Q: The target is a DUF1878 domain-containing protein from Bacillaceae: MDSRQILDRIQLLEYHMRLLAEAVDKTEYELNKLLVKSNITEREAAEFFALCERMNKVMEEQKAEGFLHFHPLFQEFVSLLPSKLDSREVVTACLRQKVFVPLMTEFNKYL

The starting antibody Fv, numbered sequentially along each chain, is: VH: QVQLQQSGAELVRPGTSVKISCKASGYGVDVESIGWVKQRPGHGLEWIGDIDLEDGQTNYNEKFKGKATLTADTSSSTAYMQLSSLTSEDSAVYFCATFDDVLDYWGQGTTLTVSS VL: DIQMTQSSSSFSVSLGDRTTITCKASEDVFGYVAWFQQKPGNAPRLLISGASTLETGVPSRFSGSGSGKDYTLSITSLQTEDVATYYCQQNYKLPLTFGGGTKLEIK

A: All structures and outcomes here are computed predictions, and none has been checked by experiment.

Q: What do VL Y92V and K93S do together?

A: Predicted binding is reduced. In the parent sequence, VL Tyr92 rests against target Phe67 and His69 and makes a backbone hydrogen bond with target Leu68, while VL Lys93 also touches Phe67. The mutant cannot be placed reliably on the target. Smaller side chains may cover this loop less well, but neither edit can be singled out.

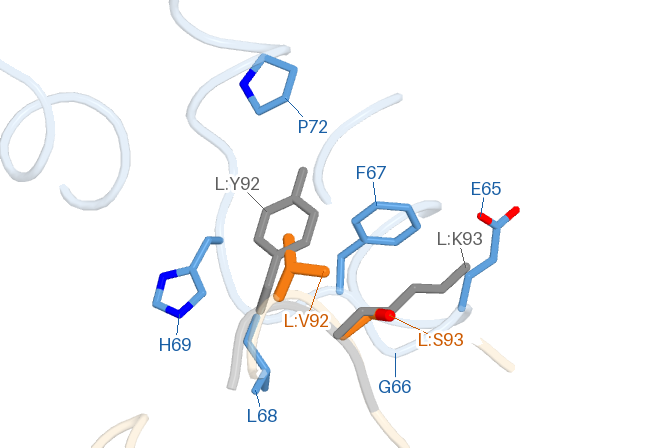
VL Y92V and K93S beside target Phe67, Leu68 and His69, with old side chains gray, new ones orange and target residues blue. In every panel, a dashed line is a polar contact in that particular model; the description keeps to bonds found in a majority of the models.

Q: What about VL L94F?

A: It is predicted to impair binding. VL Leu94 lies against target Gly66 and Leu68, and its backbone hydrogen-bonds to that of Gly66. With phenylalanine, no dependable binding mode emerges. Perhaps the ring is too bulky where the two backbones meet.

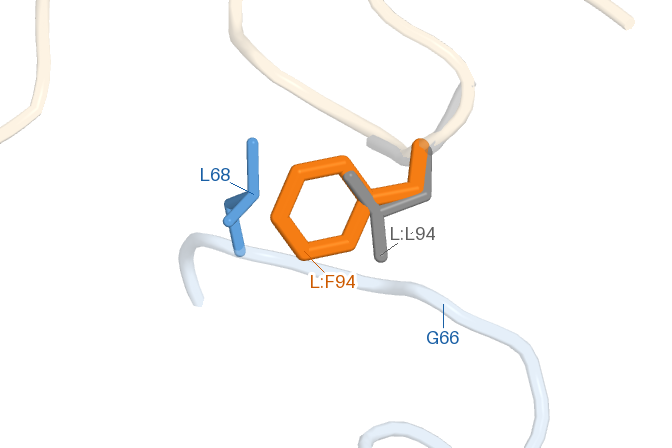
VL L94F beside target Gly66 and Leu68.

Q: How does VL Y92S with K93Y fare?

A: This mutant is far inferior by the score. Its position on the target is uncertain, so there are no new contacts to read. An aromatic ring at VL 93 apparently cannot stand in for the one at VL 92, which covers target Phe67 and His69, though either edit could be responsible.

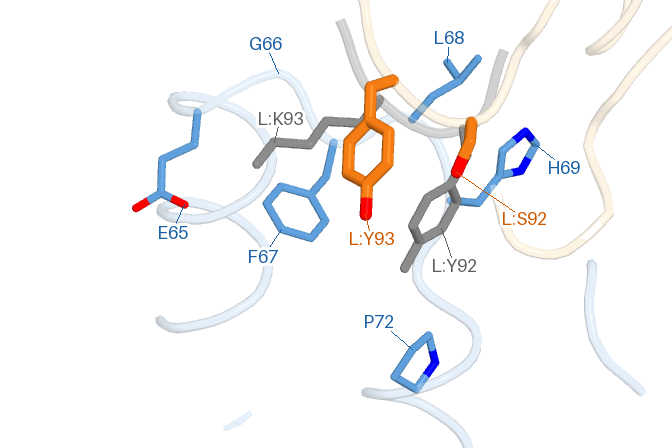
VL Y92S and K93Y near target Phe67, Leu68 and His69.

Q: And VL V29I?

A: Predicted binding is essentially unchanged. Neither valine nor isoleucine keeps a consistent contact with the target, which may be why the added carbon matters little. The parent sequence keeps VL Val29.

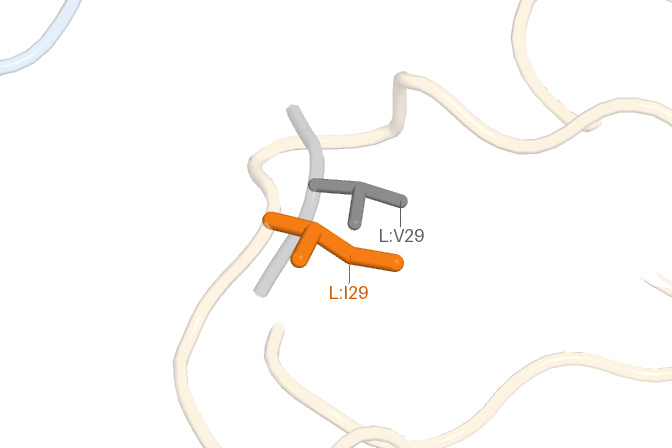
VL V29I, with no target residue close enough to draw.

Q: What happens with VH D101E?

A: It is about level by the score, so it is not carried forward. Aspartate and glutamate both lean on target His69. The edit preserves the charge and the contact, and the extra length brings no evident gain.

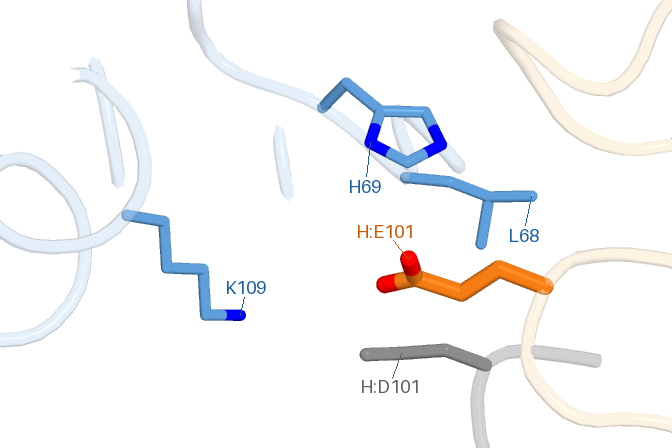
VH D101E near target Leu68, His69 and Lys109.

Q: What comes of VL F30W with K93L?

A: Predicted binding is improved, and this mutant becomes the parent sequence. VL Phe30 touches His71 and Pro72 on a target helix, and the larger tryptophan keeps those contacts while reaching Gln75. At VL 93, leucine retains lysine's contact with target Phe67 and adds Gly66. Broader, largely nonpolar packing plausibly helps, but the credit belongs to the pair.

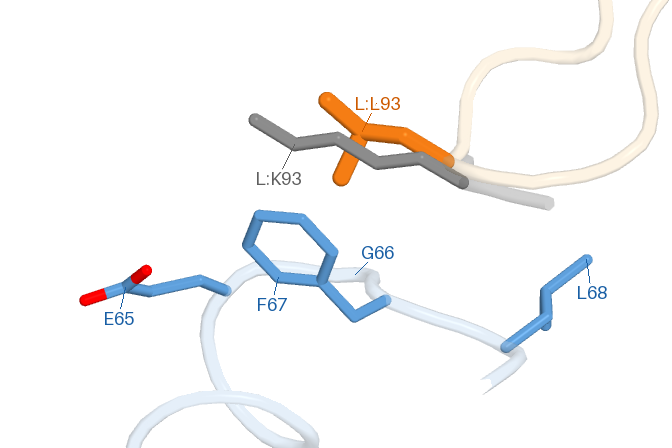
VL K93L beside target Gly66 and Phe67.

Q: From there, what do VL Y32I and L94S do?

A: They are predicted to impair binding severely. In the parent sequence, VL Tyr32 meets target His69, and VL Leu94 meets target Gly66 and Leu68. The mutant gives no trustworthy arrangement of the complex. Lost packing at either site could explain that.

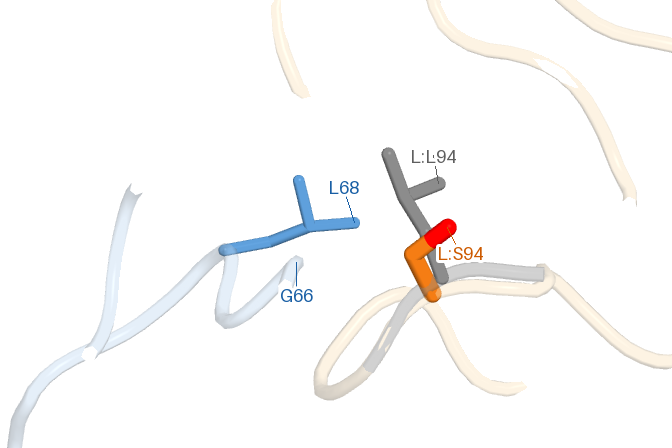
VL L94S beside target Gly66 and Leu68.

Q: What does VL Y92V do alone?

A: Predicted binding is reduced. Valine keeps the backbone hydrogen bond to target Leu68 but loses tyrosine's contacts with Phe67 and His69. This suggests that the side chain contributes something beyond the backbone pairing, and that valine is too short to supply it.

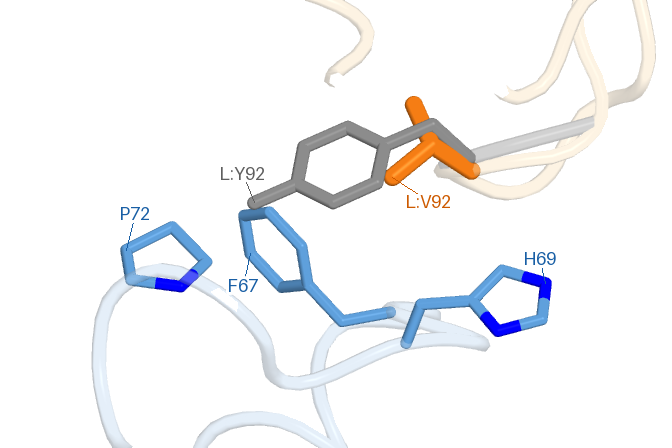
VL Y92V near target Phe67, His69 and Pro72.

Q: How about VH D101N with VL Y32F?

A: The pair is inferior by the score. At VH 101, the contact shifts from target His69 to Leu68, while VL Phe32 stays against His69 as tyrosine does. The edits remove a negative charge and a hydroxyl near that histidine, which may prefer more polar neighbours. Their separate effects are unknown.

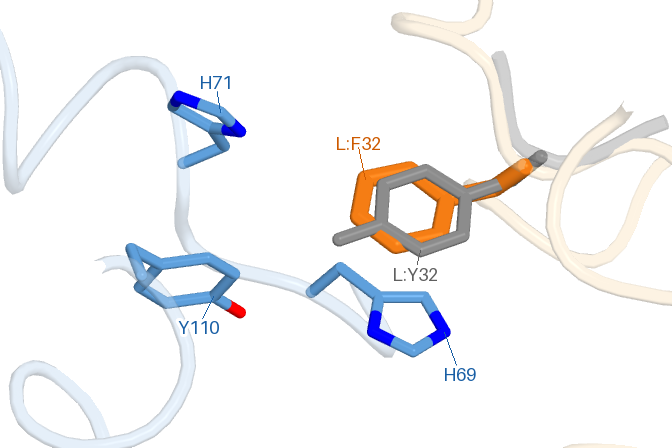
VL Y32F near target His69, His71 and Tyr110.

Q: And VH D101S with VL L93F?

A: Together they are predicted to impair binding. VH Ser101 only grazes target His69, where aspartate sits against it. VL Phe93 keeps leucine's contacts with target Gly66 and Phe67 and extends to Glu65. Touching more of the target at one position thus guarantees no overall gain, and this mutant alone cannot show which edit is costly.

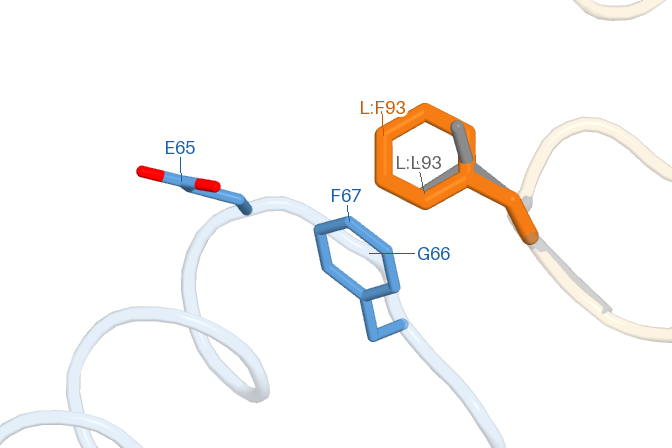
VL L93F beside target Glu65, Gly66 and Phe67.

Q: What is the effect of VL Y32D?

A: Predicted binding is greatly improved, and the edit joins VL Trp30 and Leu93 in the parent sequence. Tyrosine simply rests on target His69, whereas aspartate touches and hydrogen-bonds to both His69 and His71. VL Tyr92 also gains a contact with target His71. A carboxylate is a good acceptor for histidine's ring NH groups, and its small size may let the surfaces settle closer together.

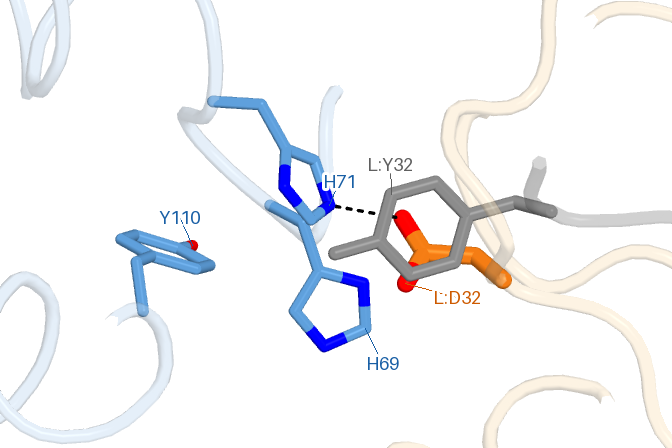
VL Y32D near target His69, His71 and Tyr110.

Q: How does VL L93N compare with that parent sequence?

A: It is inferior by the score. Asparagine still touches target Phe67 but gives up leucine's contact with Gly66. A polar amide seems less suited than a hydrophobic side chain to this patch beside an aromatic ring.

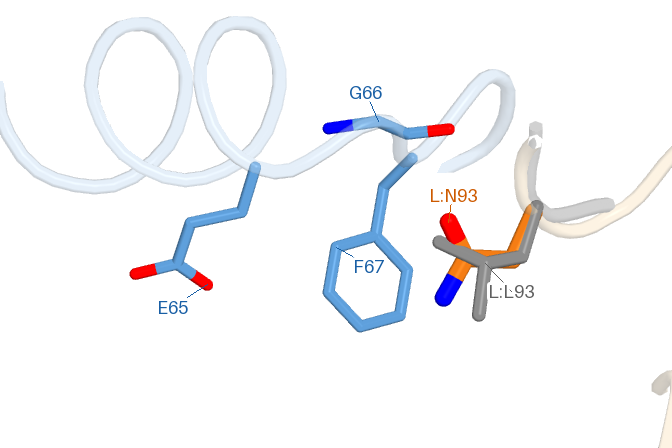
VL L93N beside target Glu65, Gly66 and Phe67.

Q: What about VL Y92L?

A: Predicted binding is reduced. Leucine preserves the backbone bond to target Leu68 and the packing against Phe67 and His69, but it lacks tyrosine's contact with His71. Taken with the valine mutant, this suggests that the long, flat ring spans the site better than these aliphatic side chains do.

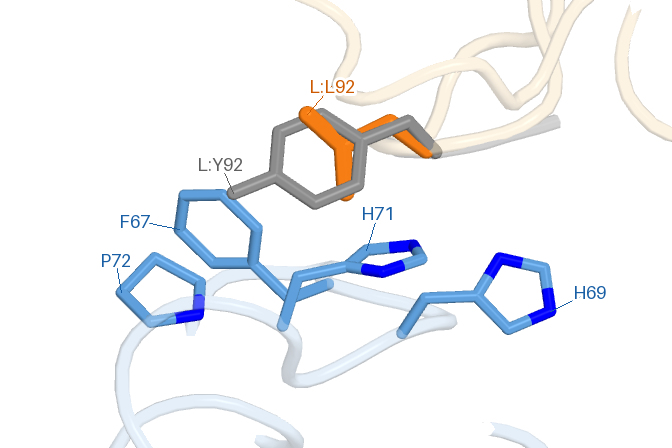
VL Y92L near target Phe67, His69 and His71.

Q: What does VH D101S do by itself?

A: Predicted binding is about the same, and the aspartate stays. In this parent sequence, VH Asp101 touches target His69 and forms a salt bridge with Lys109, while serine merely brushes target Leu68 and His69. The salt bridge therefore appears to add little. That casts some suspicion on VL L93F in the earlier pair, although the parent sequence has since changed.

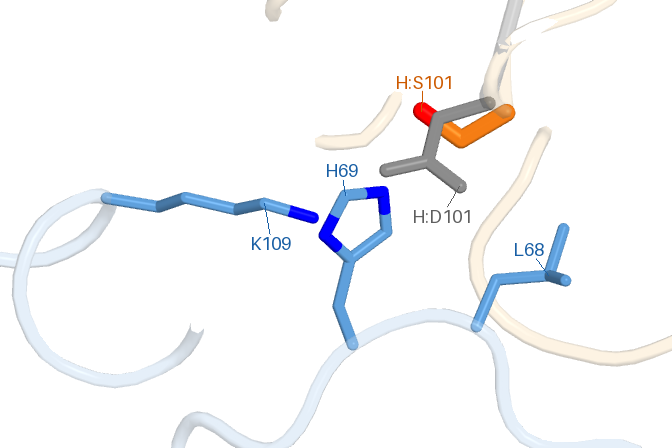
VH D101S near target Leu68, His69 and Lys109.

Q: And VL D32V with L94I?

A: Predicted binding is sharply reduced, and the Fv has no reliable placement. Valine cannot make the side-chain hydrogen bonds that VL Asp32 offers target His69 and His71. Isoleucine branches closer to the backbone than leucine and might disturb the fit of VL 94 against target Gly66 and Leu68. The two effects cannot be separated.

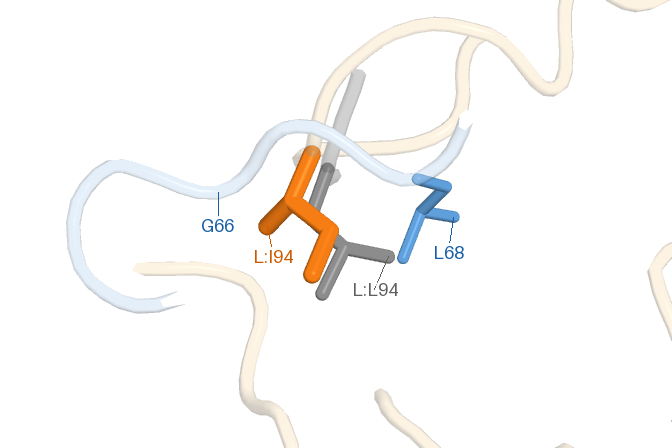
VL L94I beside target Gly66 and Leu68.

Q: Which design is best overall?

A: The one carrying VL F30W, Y32D and K93L, with VH unaltered. It is far superior to the start by the score, and its interface is predicted with confidence. Its sequence is: VH: QVQLQQSGAELVRPGTSVKISCKASGYGVDVESIGWVKQRPGHGLEWIGDIDLEDGQTNYNEKFKGKATLTADTSSSTAYMQLSSLTSEDSAVYFCATFDDVLDYWGQGTTLTVSS VL: DIQMTQSSSSFSVSLGDRTTITCKASEDVWGDVAWFQQKPGNAPRLLISGASTLETGVPSRFSGSGSGKDYTLSITSLQTEDVATYYCQQNYLLPLTFGGGTKLEIK

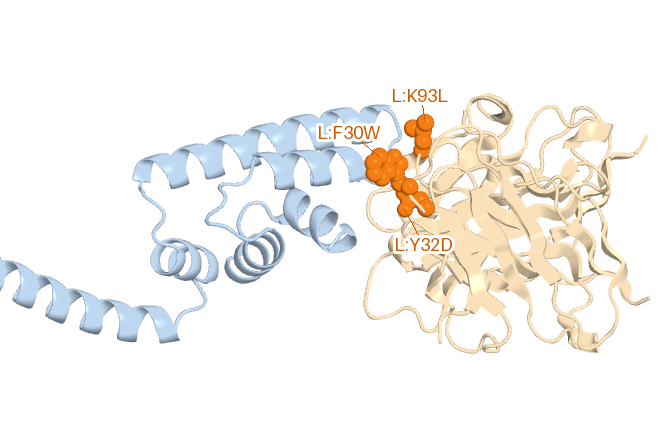
The final complex, with the target pale blue, the binder pale orange and side chains that differ from the start as orange spheres.

Q: What does this target want from a binder?

A: The predictions favor a VL-led grip on the target loop from Gly66 to His69 and the helix that follows. The clearest preference is for aspartate at VL 32, hydrogen-bonding to target His69 and His71. Around it, they favor tyrosine at VL 92 across target Phe67 and those histidines, and leucine at VL 93 and 94 along the loop. Tryptophan at VL 30 covers the helix, though its benefit appears only alongside VL Leu93. Backbone hydrogen bonds from VL Asn91, Tyr92 and Leu94 to the target loop complete the modelled interface.

The predictions argue against smaller aliphatic residues at VL 92, asparagine at VL 93 and phenylalanine at VL 94, and both mutants that change VL 32 and 94 together fare very poorly. There is more freedom at VL 29, which tolerates isoleucine, and at VH 101, where glutamate or serine alone leaves predicted binding about unchanged.